The target is the probable cGMP 3',5'-cyclic phosphodiesterase subunit delta.

Target sequence: MENRAEEILKGFQVNWICLKDADGGTVFWQGSDDLSLPDIEHQAKVPKNILQCRAVSREFNFSSKEAMEKFRLEQKVLFKGRCLEEWYFDFGFVMADSTNTWQSVMEAAPESQMMPASILNGNIVIETKFFDDDLLITTSKVRLFYV

Starting minibinder sequence: GLDFENEKARRKATIYKMEWEGETFSVLKFILYDEDGDEFAVFEMYNDNGFLVRRLVFKGGELVDEEIFPNQ

This is the structural model for those sequences.
Amino acid sequence: MENRAEEILKGFQVNWICLKDADGGTVFWQGSDDLSLPDIEHQAKVPKNILQCRAVSREFNFSSKEAMEKFRLEQKVLFKGRCLEEWYFDFGFVMADSTNTWQSVMEAAPESQMMPASILNGNIVIETKFFDDDLLITTSKVRLFYV
Amino acid sequence: GLDFENEKARRKATIYKMEWEGETFSVLKFILYDEDGDEFAVFEMYNDNGFLVRRLVFKGGELVDEEIFPNQ
């Protein structure tokens, strides 16, 4: 019954996200909008020098009223609709009524470092699917602008 | 039972911050398996001073064990 995904989503919230250089801790981008919301294409302006970074550290703060057995994300980096990369992040069990800060490190692929910002600007969409195990909770999209 | 001091499991652990029941914890989360191969998720919860204060064990999403440790 589709109500379980709706029940989880109703009690689920992304509170903030912070992207940092994994090597030096420089903050590239920080946002407090709930980028998990599905009905719009979100926008994020990131500095061009993020493209020269070896690895990005992401802190992802979320709250959930419902327990989740195997919370996880599937993220696609889309260039003009074509998938360049796909990432999988497994959080695991989420305790009911908890707020969690989840840190992940993402190493840049060599091909992503070869494309100039002028080509990528406005053409990269991050598609995130939020799952509890095999149950899709929501899908969100964020368009990147390199400034 | 479960070997909470399993070095391989602890080296693969995920560390994160969690707010729960009005308190903030640093959580070390790792997976253990019993003799039958059943999977257990273990949460070791540390206070701001770095002391282990609580260990929770989950099987199939259900809490099956809880241990509380004195602060030092």

The effects of the mutations, like the structures themselves, are inferred from computational predictions rather than measured.

## Mutant 1

W20Y, G60D and Q72R together give a poorer predicted binder than the starting design. Originally, binder Trp20 rests against target Met95 and Ser98, while Gly60 and Gln72 sit in binder loops with little or no target contact. The mutant cannot be placed reliably on the target, leaving the cause unresolved.

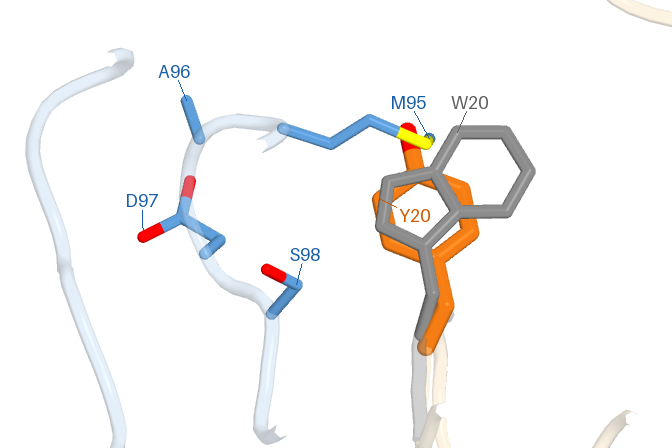
W20Y near target Met95 and Ser98, with the old side chain gray, the new one orange and target residues blue. In every panel, a dashed line is a polar contact in that particular model; the text goes by what most predictions agree on, which may be fewer bonds.

## Mutant 2

The predicted effect of K17D, M18T and K29V is strongly negative. In the starting design, binder Lys17 pairs its backbone with target Thr101, binder Met18 contacts target Met95 and Ser98, and binder Lys29 hydrogen-bonds to the target backbone at Phe91 and Phe93. No dependable complex emerges with all three replaced.

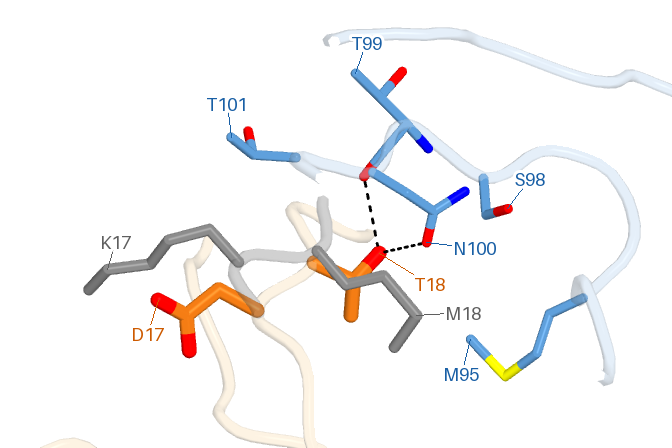
M18T and K17D beside target Met95, Ser98 and Thr101.

## Mutant 3

F58L with G61L is predicted to be advantageous, and this mutant becomes the current lead. On binder strand 4, Leu58 preserves the contact with target Phe93. Binder Gly61 only grazes the target, whereas Leu61 reaches from its loop to target Ala67, Glu69 and Phe93. This added packing may explain the gain, though neither mutation is tested alone.

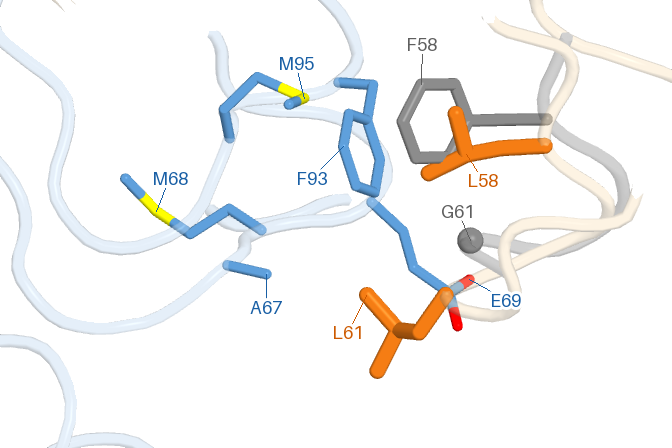
G61L and F58L with target Ala67, Glu69 and Phe93.

## Mutant 4

M18T alone is predicted to be severely damaging. Met18, on binder strand 1, lies against target Met95 and Ser98, and the mutant has no reliably modelled binding position. Short, branched threonine probably cannot fill the space that flexible methionine occupies.

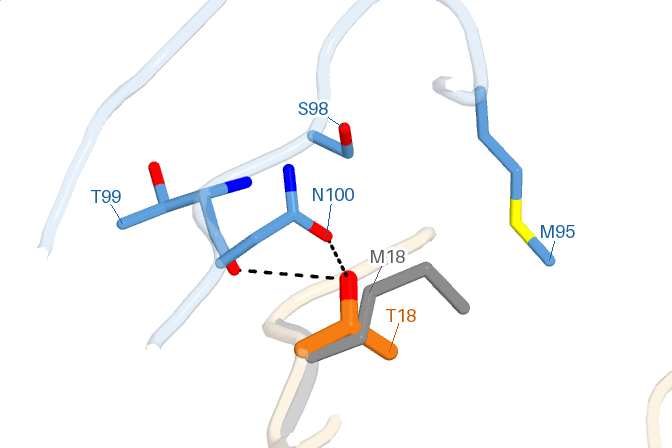
M18T next to target Met95, Ser98 and Asn100.

## Mutant 5

K29Q yields a far better predicted binder and is carried forward. On binder strand 2, glutamine keeps lysine's hydrogen bond to the target Phe93 backbone and adds packing against target Gly92 and Phe93. It gives up the backbone bond to target Phe91, but binder Thr14 now bonds there and packs against that residue. A shorter, neutral amide may fit this stretch of backbone better than a charged amine.

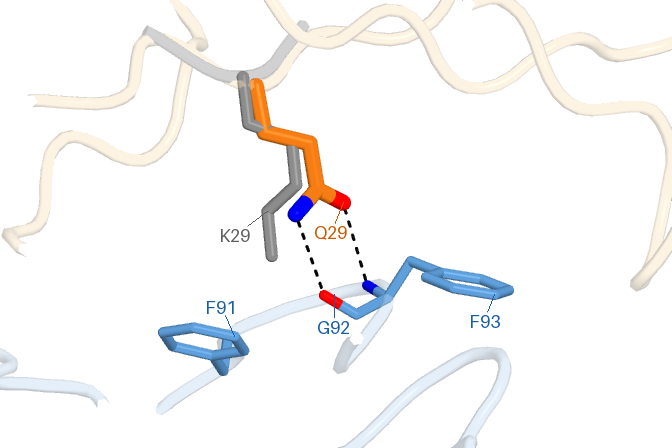
K29Q alongside target Phe91, Gly92 and Phe93.

## Mutant 6

Combining A13T, Y16F and Q29K has a large negative predicted effect. Binder position 13 makes no consistent contact either way, and binder Phe16 retains tyrosine's packing against target Phe91 and Asn100. Binder Lys29 resumes its earlier bonding, while binder Thr14 disengages from target Phe91. Reversal of the previous gain plausibly accounts for much of the drop.

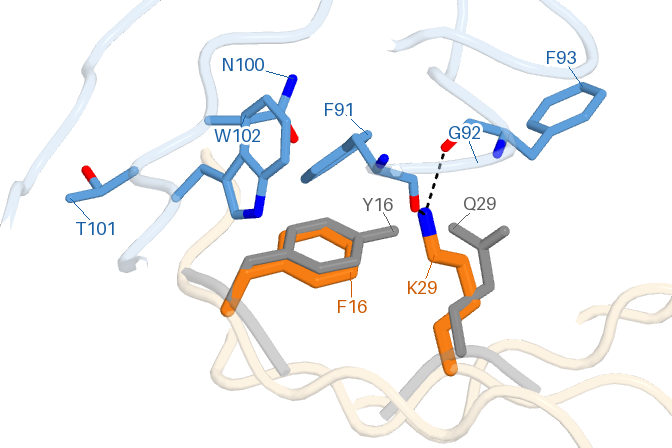
Y16F and Q29K near target Phe91, Phe93 and Asn100.

## Mutant 7

The Y16F, W20V and Q29Y mutant is a much poorer predicted binder. In the current lead, these binder positions engage target Phe91 to Phe93, Met95, Ser98 and Asn100, and binder Trp20 also hydrogen-bonds to the target Ala96 backbone. The mutant's placement is too uncertain to show which mutation matters.

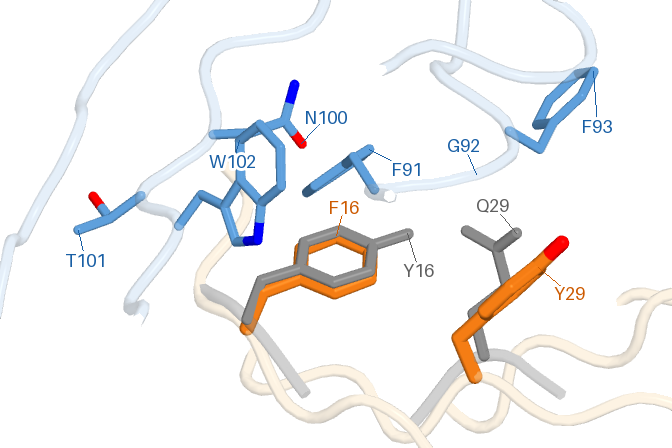
Y16F and Q29Y with target Phe91, Gly92, Phe93 and Asn100.

## Mutant 8

F43Y is predicted to be damaging. Either ring on binder strand 3 contacts target Phe93 and Met95, and binder Met18 and Leu61 even gain contacts. The contacts therefore do not explain the decline, although a hydroxyl may be costly to bury against this nonpolar patch.

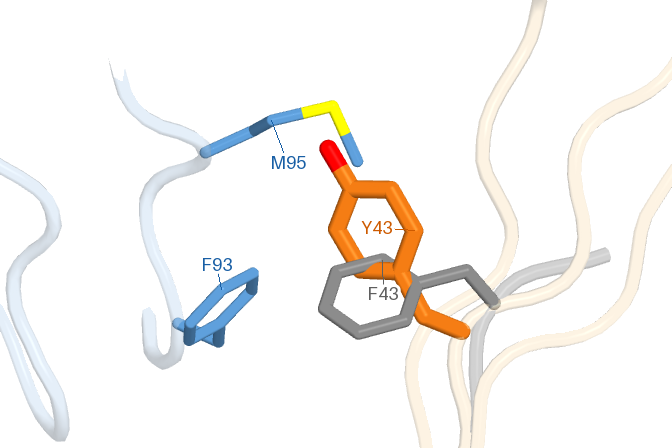
F43Y beside target Phe93 and Met95.

## Mutant 9

L58Y is predicted to be tolerated, leaving the current lead unchanged. Leucine and tyrosine both lie against target Phe93, suggesting that this binder position accepts aliphatic or aromatic bulk.

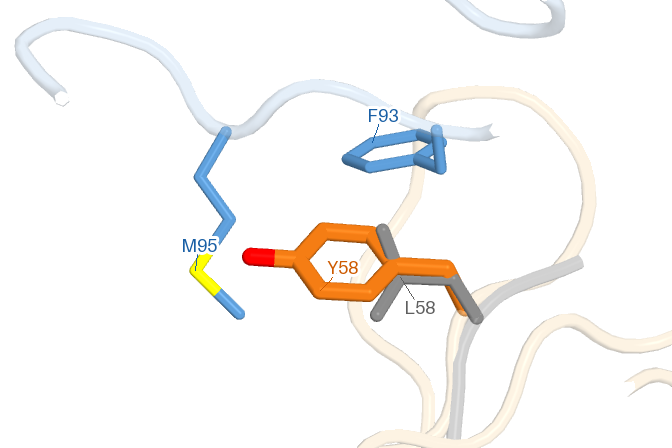
L58Y near target Phe93 and Met95.

## Mutant 10

The predicted effect of K8E, F43L and L58F is positive, and all three enter the current lead. Position 8, in the binder's helix, has no stable target contact. Binder Leu43 still meets target Phe93 and Met95, and binder Phe58 now reaches both. Binder Leu61 trades target Phe93 for Ala67 and Met68. Moving the ring between neighboring strands may improve the fit, but individual contributions are not separated.

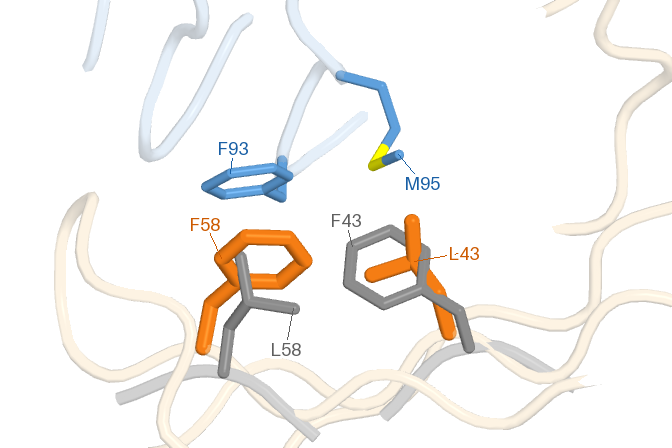
F43L and L58F with target Phe93 and Met95.

## Mutant 11

On its own, W20Y has a neutral predicted effect and is not retained. Binder Tyr20 keeps tryptophan's contact with target Met95 and adds target Ser98, so the smaller aromatic ring appears sufficient in this background.

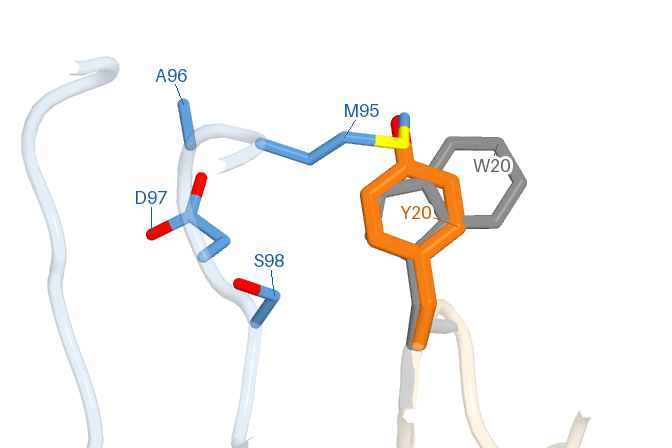
W20Y alongside target Met95 through Ser98.

## Mutant 12

K17T with L61I is a comparable predicted binder, and the current lead stands. Binder position 17 bonds to target Thr101 through the backbone, which threonine also supplies. Binder Ile61 keeps target Ala67 and Glu69 while exchanging Met68 for Phe93, apparently an even trade.

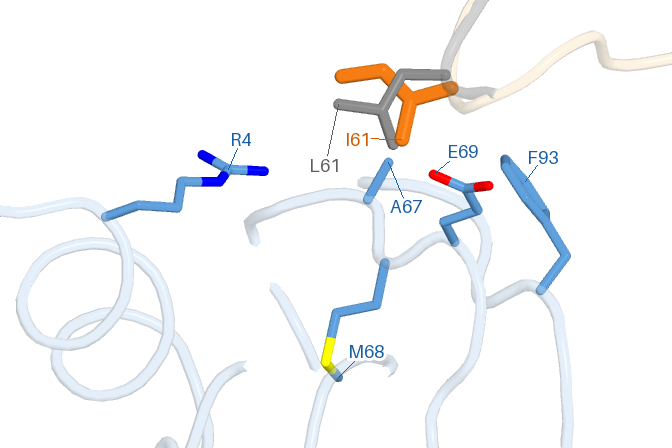
L61I near target Ala67, Met68, Glu69 and Phe93.

## Mutant 13

Together, Y16I and L61V are predicted to be damaging. Binder Ile16 keeps target Phe91 but loses Asn100, and binder Val61 reaches only target Ala67. The binder also loses Thr14's hydrogen bond and Phe58's contact with target Met95. The smaller, branched side chains probably cover too little surface, though either could be responsible.

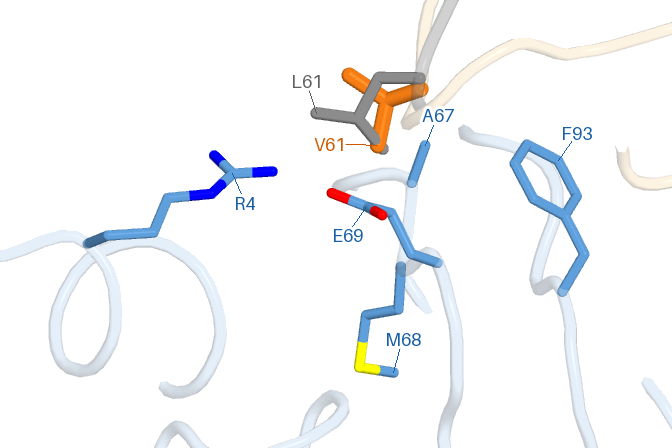
L61V beside target Ala67, Met68 and Glu69.

## Mutant 14

G60N makes essentially no predicted difference and is not kept. Like glycine, asparagine in this binder loop only brushes target Glu69 and Phe93.

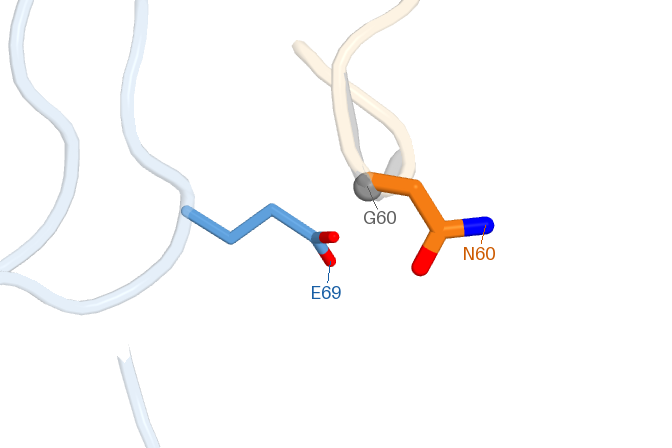
G60N next to target Glu69.

## Mutant 15

Introducing Y16E, M18F and Q29N produces a poorer predicted binder. Binder Glu16 still touches target Phe91 and Asn100, but binder Phe18 lacks methionine's contact with the latter. Binder Asn29 retains the bond to the target Phe93 backbone without glutamine's packing, and binder Trp20 and Phe58 both lose target Met95. These losses may outweigh new contacts from binder Thr14 and Ala41.

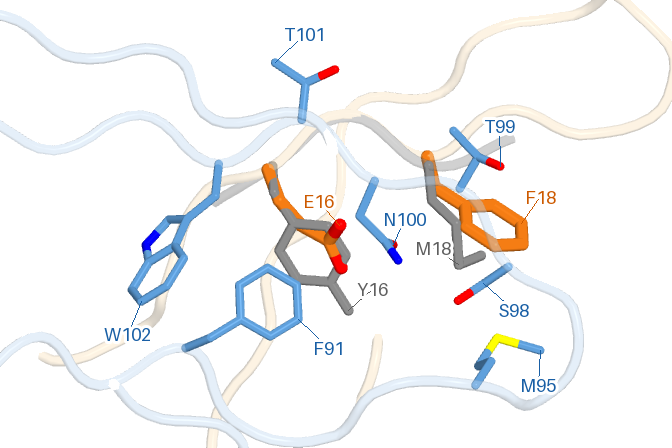
M18F and Y16E with target Phe91, Met95, Ser98 and Asn100.

## Mutant 16

E5D, F58Y and Q72R are predicted to be tolerated but are not adopted. Binder loop positions 5 and 72 form no lasting target contacts. Binder Tyr58 keeps target Phe93 and loses Met95, at no evident cost.

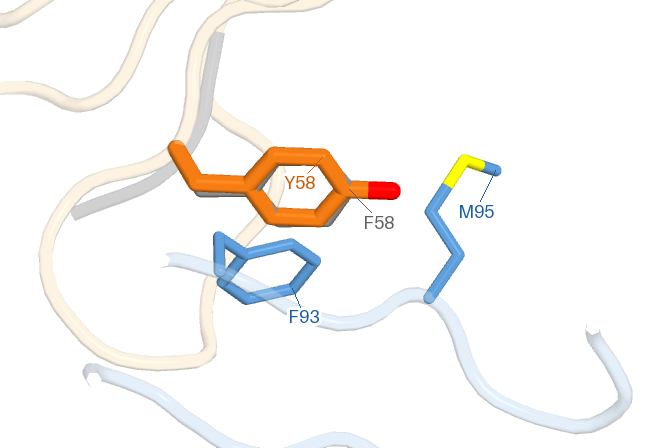
F58Y beside target Phe93 and Met95.

## Mutant 17

The combined predicted effect of S26D, A41V and L56R is neutral, so the current lead remains. Binder position 26 stays off the interface, binder Val41 meets target Phe93 more fully than alanine, and binder Arg56 preserves leucine's contact with target Met95, perhaps through its aliphatic stem. The added packing may offset losses elsewhere, including binder Thr14's hydrogen bond and the salt bridge from binder Glu39 to target Lys70.

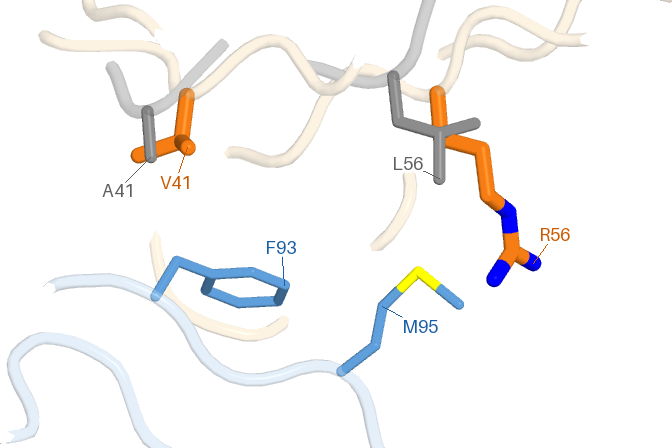
L56R and A41V near target Phe93 and Met95.

## Final design and target preferences

Mutant 10 is the best design overall and a far better predicted binder than the start. It carries K8E, K29Q, F43L and G61L, with position 58 back to phenylalanine.

Final sequence: GLDFENEEARRKATIYKMEWEGETFSVLQFILYDEDGDEFAVLEMYNDNGFLVRRLVFKGLELVDEEIFPNQ

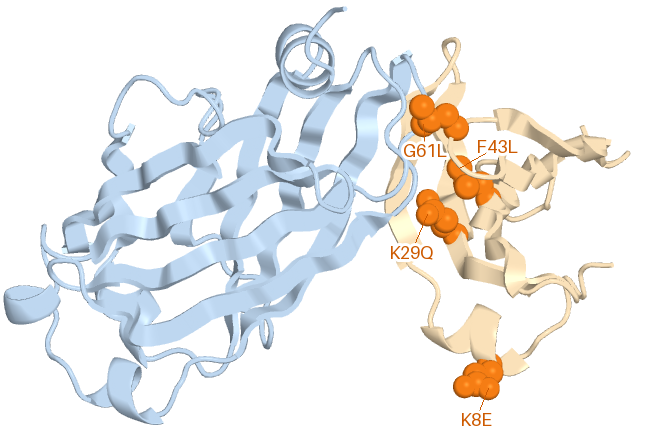
The final complex, with the target pale blue, the binder pale orange and side chains that differ from the start as orange spheres.

The predictions favor a binder that pairs a strand with the target, through backbone bonds from positions 17 and 19 to target Thr101 and Thr99, and covers target Phe93 and Met95 with hydrophobic side chains. Binder Met18, Leu43, Leu56, Phe58 and an aromatic residue at 20 provide that cover. Glutamine is favored at binder position 29, combining packing with a bond to the target backbone while binder Thr14 engages target Phe91. Binder Tyr16 spans target Phe91 and Asn100, and leucine or isoleucine at binder position 61 reaches the target loop from Ala67 to Glu69.

In the binder, the predictions most clearly disfavor threonine at 18, lysine at 29 and tyrosine at 43. Shrinking positions 16 and 61 together is also unfavorable, whereas positions 58 and 60 accept the alternatives tried.